Nanobody mutations against an HCP-like protein

The chosen site on the HCP-like protein from Diversispora epigaea is a largely helical surface where aromatic and aliphatic side chains lie among acidic and polar ones. A binder, here a 120-residue nanobody, has to cover the greasy parts without stripping water from polar groups it cannot pair. All structures and binding outcomes below come from computer modelling rather than measurement.

Target sequence: MCYEDGIGTIKDEEKAFQWYLKSAEGGYSNAQFNLAVCYDNGIGTIKDEEKTFQWYLKSAEGGDIKGQCNLAICYDNGIGTIKDEEKAFQWYLKSAEGGILKDNTILPYVMIMGLEP

Starting nanobody: QVQLQESGGGLVQAGGSLRLSCAASGSIESILLAGWYRQAPGKQRELVAAISKYGITGYANSVKGRFTISRDNAANTVYLQMNSLKPEDTAVYYCNVLVKVQRHYVDRYWGQGTQVTVSS

Here is the predicted structure of the unmutated complex.
């Protein structure tokens, strides 16, 4: 956590949140993923598990592999939703298959803390 | 870092059995999902079987009743028991694991592949 008098880091987070919100409402699944991360971690906004789940769901349905994996984590742990091991299994599996369908090469990493582009 | 070691492939006559193993080593908190995929020449890689940390399993229709996926969490190892093998099961089989490596990180790893050849 880094803040100074003048709250430059906090203002930067609020600006990042507003950019992700605008892009996510525009339907971009990667921006929807990043917005969910903001709600999950209180970045530029107050933490909100229900919005975390809702935006991971939109991101996952839009085909974002990181969104699919994190939606599975939400079901696995009851984050913003009732815990559901079957839905967790299906969304974990779908995130694995997404890499195969888009690329014949091995997809090495899925990161759940990805605020970076 | 996680490393996967696959074993158990080879040549077998139709009707025979093989057991594939995939041992994961390195910094692993838990395996969230493990699975086996296969790729025959000229075809796309397809799911064969998957298993969750809760033991929930899923199988491709072509292998149901013949293949069994299992896991040994103490050994971080995933198995695919393949019975009643058919020539159409001939493919390179790839292990895939989704692992929790640290408190916040989830990584996916693929094995190098092991050849299974079923002769008629």
């Amino acid at each position: 956590m880094c803040y100074e008098d003048g709250i430059g880091t906090i203002k930067d987070e609020e600006k990042a949140f507003q950019w992700y919100l605008k892009s996510a409402e525009g339907g971009y699944s990667n921006a929807q993923f990043n917005l969910a991360v903001c709600y999950d971690n209180g970045i530029g906004t107050i933490k909100d598990e229900e919005k975390t789940f809702q935006w991971y769901l939109k991101s996952a349905e839009g085909g974002d592999i990181k969104g699919q994996c994190n939606l599975a984590i939400c079901y696995d742990n009851g984050i913003g939703t009732i815990k559901d091991e079957e839905k967790a299994f299906q969304w974990y599996l779908k995130s694995a298959e997404g890499g195969i369908l888009k690329d014949n090469t091995i997809l090495p990493y899925v990161m759940i803390m990805g605020l970076e582009p | 870092q996680v490393q996967l070691q696959e074993s158990g492939g080879g040549l077998v006559q139709a009707g025979g059995s093989l057991r594939l193993s995939c041992a994961a080593s390195g910094s692993i908190e838990s395996i969230l999902l493990a699975g086996w995929y296969r790729q025959a020449p000229g075809k796309q890689r397809e799911l064969v079987a998957a298993i969750s940390k809760y033991g929930i399993t899923g199988y491709a229709n072509s292998v149901k009743g013949r293949f069994t996926i299992s896991r040994d969490n103490a050994a971080n190892t995933v198995y695919l028991q393949m019975n009643s093998l058919k020539p159409e099961d001939t493919a390179v089989y790839y292990c895939n694991v989704l692992v929790k490596v640290q408190r916040h990180y989830v990584d996916r790893y693929w094995g190098q592949g092991t050849q299974v050849t079923v002769s008629s």

Numbering is sequential along each chain, not by an antibody scheme. Every mutation is in the nanobody, and each trial is compared with the baseline, the best design up to that point.

Trial 1. p.Asp107Glu leaves predicted binding about the same. This CDR3 position has no steady contact as aspartate, while the longer glutamate reaches target Val110. Framework Arg45 and Tyr94 also meet target Ile106, but the additions bring no clear gain, and the baseline stays.

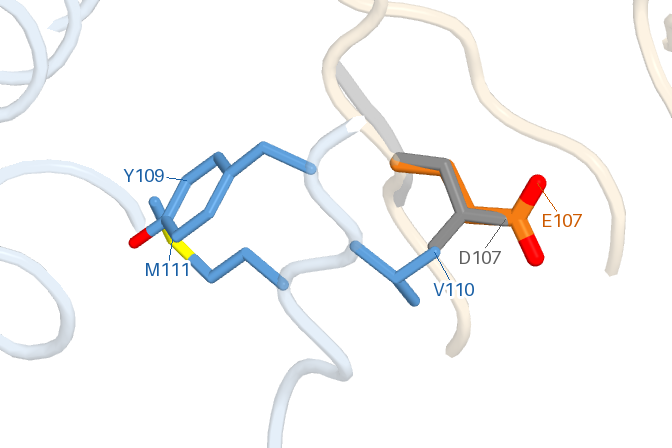
p.Asp107Glu near target Tyr109, Val110 and Met111, with the old side chain gray, the new one orange and target residues blue. The close-ups each come from a single predicted structure, whose polar contacts are dashed; some don't hold up in repeat predictions, and the text doesn't count them.

Trial 2. With p.Ser52Asn + p.Asn96Thr + p.Arg108Ser, predicted binding is far weaker. In the baseline, CDR2 Ser52 rests on target Phe89, while CDR3 Asn96 grazes target Ala96 and Arg108 hydrogen-bonds to target Ser95. The variant cannot be placed reliably, so the cause is unresolved. It is dropped.

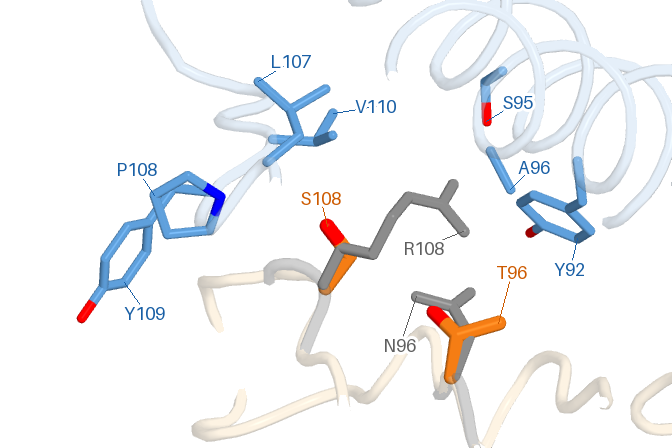
p.Arg108Ser and p.Asn96Thr, laid onto the earlier pose, near target Tyr92, Ser95 and Ala96.

Trial 3. p.Tyr54Gln + p.Gly58Val + p.Leu98Phe lowers computed binding. In CDR2, Gln54 keeps the hydrogen bond to target Asp76 but no longer packs against it, and Val58 settles on target Phe89. CDR3 Phe98 exchanges target Tyr92 for Ser95 and Ala96. Either loss of packing could be responsible, and the set is discarded.

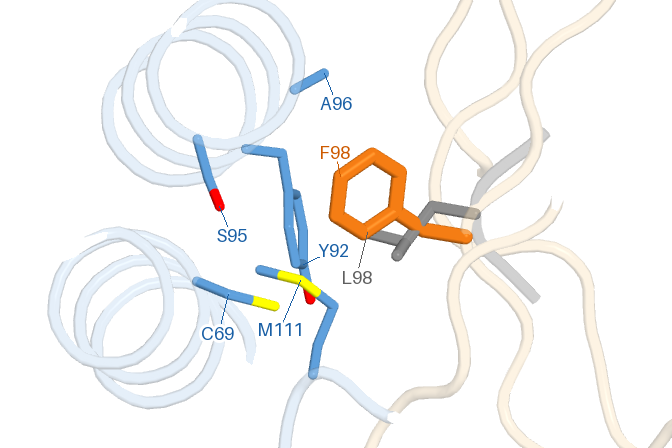
p.Leu98Phe among target Cys69, Tyr92, Ser95 and Ala96.

Trial 4. p.Leu32Tyr + p.Tyr54Leu + p.Arg108Trp is predicted to be damaging. CDR1 Tyr32 adds contact with target Ile73, and Trp108 retains a hydrogen bond to target Ser95. However, Leu54 loses target Asp76 entirely, and framework Leu47 leaves target Leu93 as the pose moves. These losses may outweigh the new packing; the baseline stands.

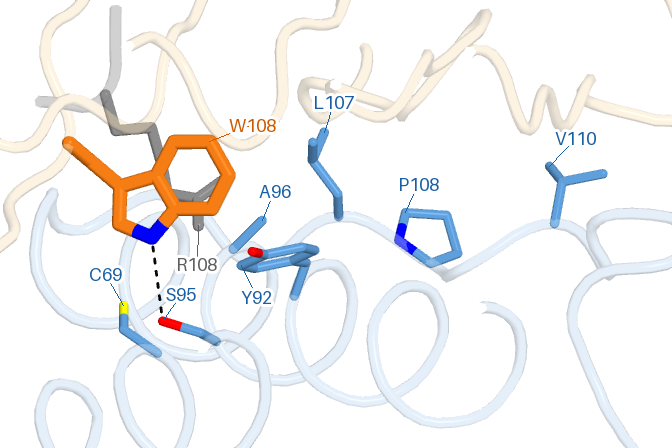
p.Arg108Trp beside target Tyr92, Ser95 and Ala96.

Trial 5. p.Val106Trp is predicted to be tolerated, with no clear change. The CDR3 valine touches target Cys69; tryptophan, in a shifted pose, also reaches target Lys66 and hydrogen-bonds to target Asn70. There seems to be room for bulk but little reward, so valine stays.

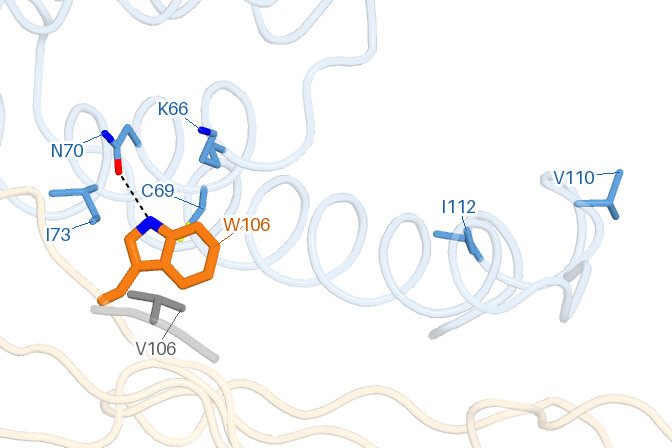
p.Val106Trp with target Lys66, Cys69 and Asn70.

Trial 6. p.His104Met makes predicted binding stronger. The CDR3 histidine has no lasting contact, whereas methionine lies against target Tyr56, Asn70 and Ile73 as the pose adjusts. Its flexible, nonpolar chain plausibly fits this patch better than a polar ring does. This becomes the baseline.

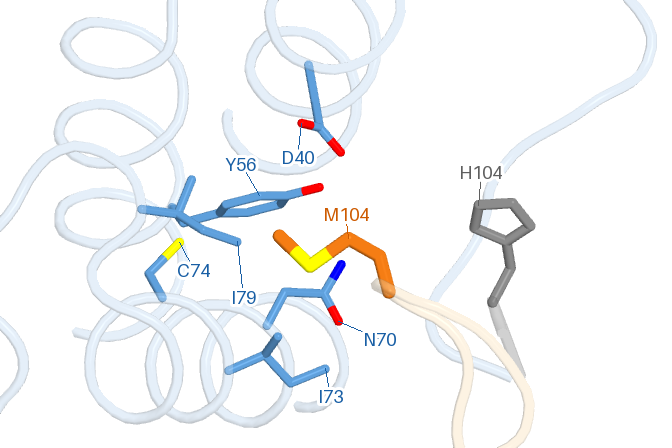
p.His104Met near target Tyr56, Asn70 and Ile73, with the old binder laid onto the new pose.

Trial 7. Computed binding goes up with p.Leu32Asn + p.Gly58Glu + p.Gln102Ser. Asn32 keeps leucine's packing on target Tyr92 and adds a hydrogen bond to it. Where glycine offers almost nothing, Glu58 lies on target Phe89 and Leu93 and hydrogen-bonds to target Gln90. CDR3 position 102 remains out of steady contact. Combining packing with polar pairing may explain the gain, though the pose also moves and no mutation is isolated. All three are kept.

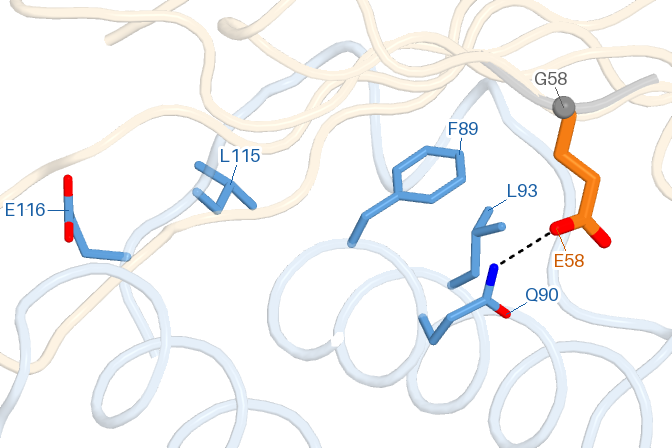
p.Gly58Glu beside target Phe89, Gln90 and Leu93.

Trial 8. p.Tyr54Lys + p.Arg103His + p.Met104Thr sends computed binding sharply down. Lys54 forms a salt bridge with target Glu85 but gives up target Asp76. In CDR3, His103 loses arginine's salt bridges to target Asp40 and Glu49, and Thr104 replaces methionine's packing with only a backbone hydrogen bond to target Asn70. The new ion pair apparently cannot cover these losses, and none of the mutations is retained.

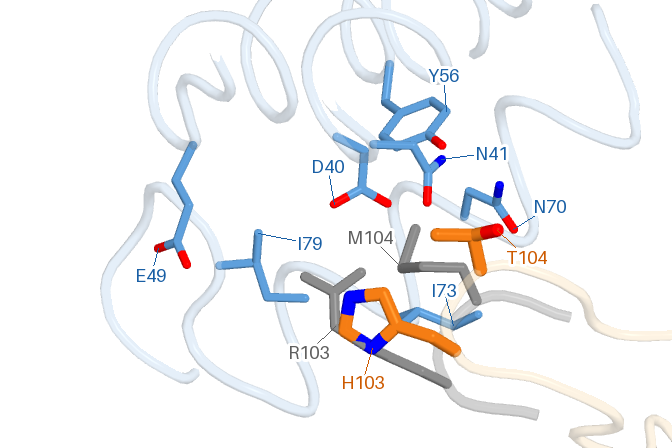
p.Met104Thr and p.Arg103His near target Asp40, Glu49, Tyr56, Asn70 and Ile73.

Trial 9. Predicted binding is much weaker for p.Ser52Arg + p.Tyr105Arg + p.Tyr109Leu. No dependable pose emerges. The two CDR3 tyrosines make little or no contact in the baseline, so crowding by Arg52 against target Phe89 is a reasonable but unproven suspect. The baseline is unchanged.

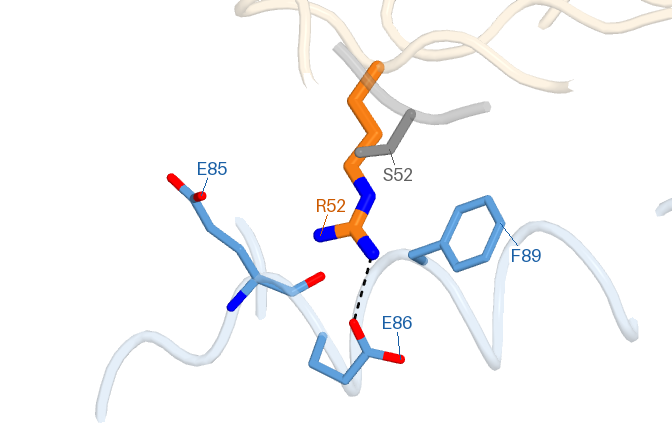
p.Ser52Arg near target Glu85, Glu86 and Phe89.

Trial 10. p.Lys100Gln + p.Val106Ile + p.Arg108Gln is predicted to be advantageous. Valine at 106 by now touches target Ile73; isoleucine spans target Cys69, Ile73 and Tyr92. Gln108 trades the hydrogen bond with target Ser95 for one to the backbone of target Ala96, while CDR3 Gln100 only brushes the surface. The pose shifts, bringing framework Tyr37 onto target Glu97 and Leu98 onto target Ala96. A closer overall fit is a likely explanation, and the three are carried forward together.

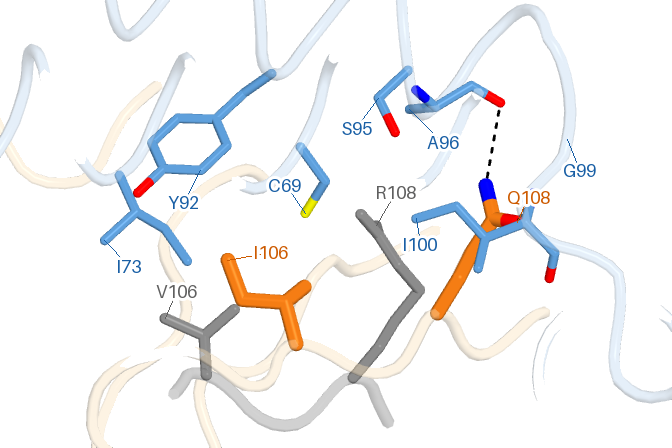
p.Arg108Gln and p.Val106Ile with target Cys69, Ile73, Tyr92, Ser95 and Ala96.

Trial 11. p.Asn96Glu has no appreciable effect on computed binding. Both side chains merely graze target Ala96, so the added charge seems to find no partner. Asparagine stays.

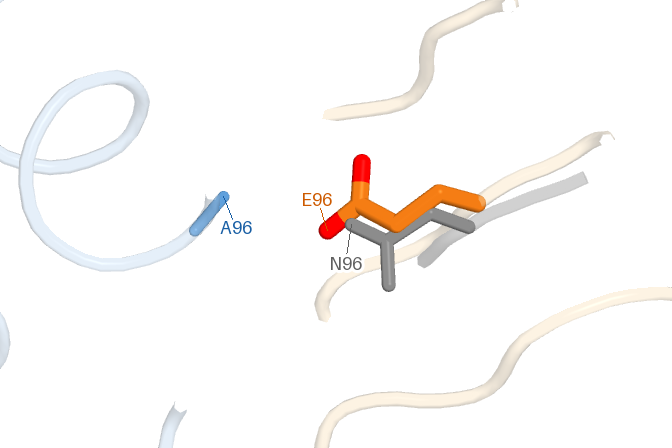
p.Asn96Glu next to target Ala96.

Trial 12. With p.Asn32Asp + p.Tyr54Lys + p.Tyr105Phe, computed binding goes down. Asp32 preserves the interactions with target Tyr92, and Phe105 loses only a faint touch on target Ile73. Lys54 again abandons target Asp76, this time without a salt bridge to target Glu85. That makes it the likeliest cause, although the new charge at 32 could contribute. The set is dropped.

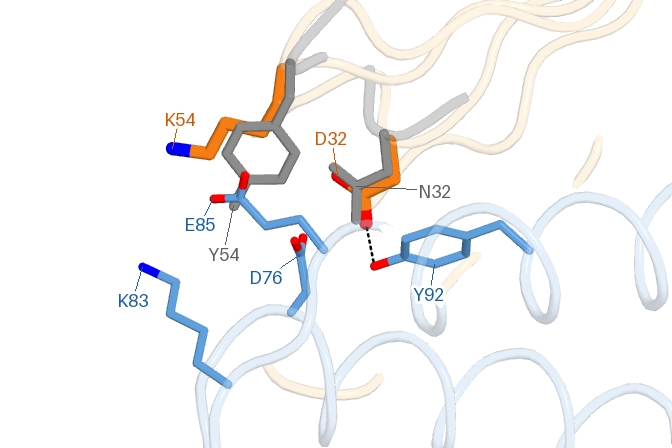
p.Tyr54Lys and p.Asn32Asp near target Asp76, Glu85 and Tyr92.

Trial 13. p.Tyr54Phe leaves predicted binding essentially level. Removing the hydroxyl removes the hydrogen bond to target Asp76, yet the ring still packs on target Asp76 and Glu85. The ring therefore appears to matter more than that bond. The baseline keeps tyrosine.

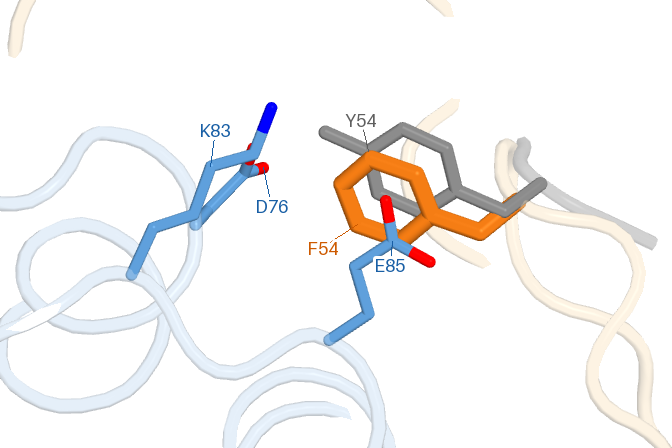
p.Tyr54Phe with target Asp76, Lys83 and Glu85.

Trial 14. p.Ser52Lys is predicted to be severely damaging. Lysine keeps serine's contact with target Phe89, adds target Ala88 and Tyr92, and forms a salt bridge with target Asp76. Meanwhile, the nanobody's Lys53 and Tyr54 both lose their hold on that aspartate. A long side chain here seems to displace its neighbours, consistent with the trials that include Asn52 or Arg52. Serine stays.

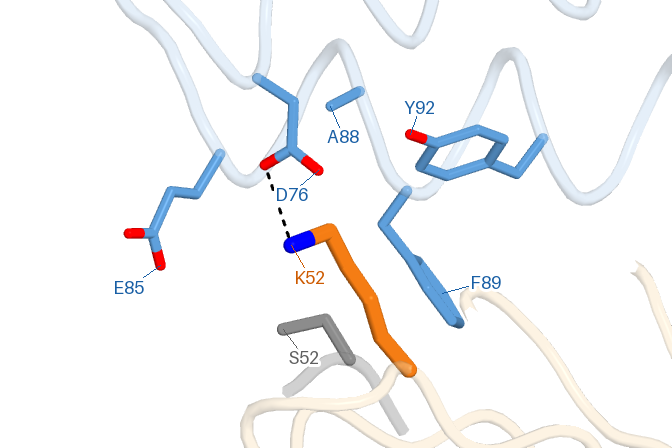
p.Ser52Lys among target Asp76, Ala88, Phe89 and Tyr92.

Trial 15. Computed binding falls steeply with p.Leu98Trp + p.Met104Gln + p.Ile106Leu. Trp98, like Phe98 earlier, leaves target Tyr92. Gln104 loses methionine's packing and only skims target Asp40 and Asn41, and Gln108 loses its bond to the target backbone. Leu106 keeps isoleucine's partners, so suspicion falls mainly on the other two mutations. None is kept.

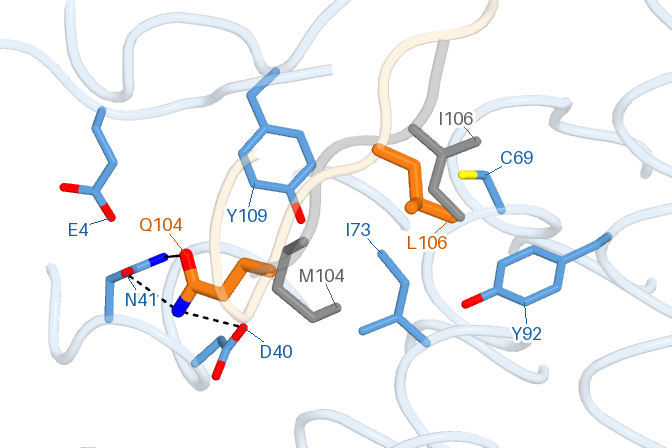
p.Met104Gln and p.Ile106Leu near target Asp40, Asn41, Cys69, Ile73 and Tyr92.

Trial 16. For p.Lys53His + p.Tyr54His + p.Tyr105Thr, predicted binding is stronger. CDR2 His53 replaces a salt bridge to target Asp76 with a hydrogen bond. His54 no longer packs on that aspartate, but hydrogen-bonds to both it and target Glu85 while still resting on the latter. Thr105, like tyrosine, scarcely meets target Ile73. Compact rings that donate hydrogen bonds may suit this acidic pair, though individual contributions are unknown. All three enter the baseline.

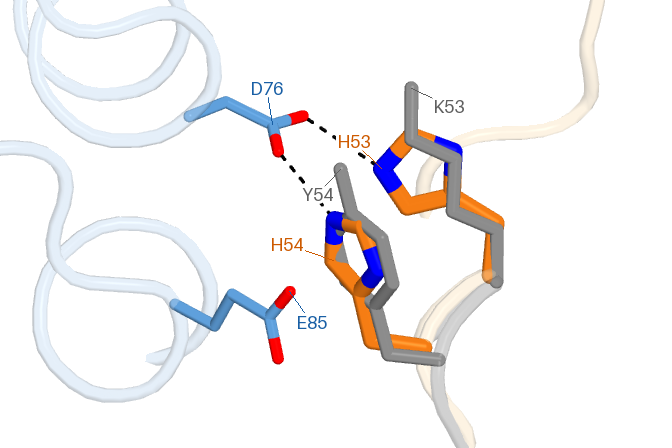
p.Tyr54His and p.Lys53His beside target Asp76 and Glu85, with the old binder laid onto the new pose.

The best design overall combines the mutations of trials 6, 7, 10 and 16. Its predicted binding is far stronger than that of the starting nanobody, and its interface is modelled with confidence.

Final nanobody: QVQLQESGGGLVQAGGSLRLSCAASGSIESINLAGWYRQAPGKQRELVAAISHHGITEYANSVKGRFTISRDNAANTVYLQMNSLKPEDTAVYYCNVLVQVSRMTIDQYWGQGTQVTVSS

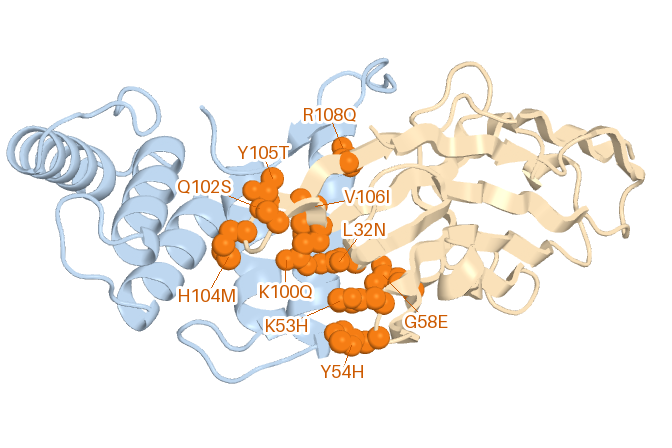
The whole final complex, with the target pale blue, the nanobody pale orange and side chains that differ from the start as orange spheres.

The predictions favor a binder that covers target Phe89, Tyr92 and Leu93 with modest side chains, here Leu33, Leu47, Ala50, Ser52, Ile56 and Leu98, while framework Tyr37, Arg45 and Trp110 cover target Ile100. Around target Ile73, they favor flexible, nonpolar methionine at 104, the only improvement isolated to one mutation, and an aliphatic residue such as isoleucine at 106.

Polar partners complete the favored interface, although their support comes from combined mutations: Asn32 for target Tyr92, Glu58 for target Gln90, Gln108 for the backbone of target Ala96, Arg103 for target Asp40, and His53 with His54 for target Asp76 and Glu85. The predictions argue against enlarging Ser52 and, less directly, against removing the ring at 54, placing large aromatics at 98 or putting polar residues at 104. Extra contacts, even salt bridges, are not expected to help when they cost existing ones.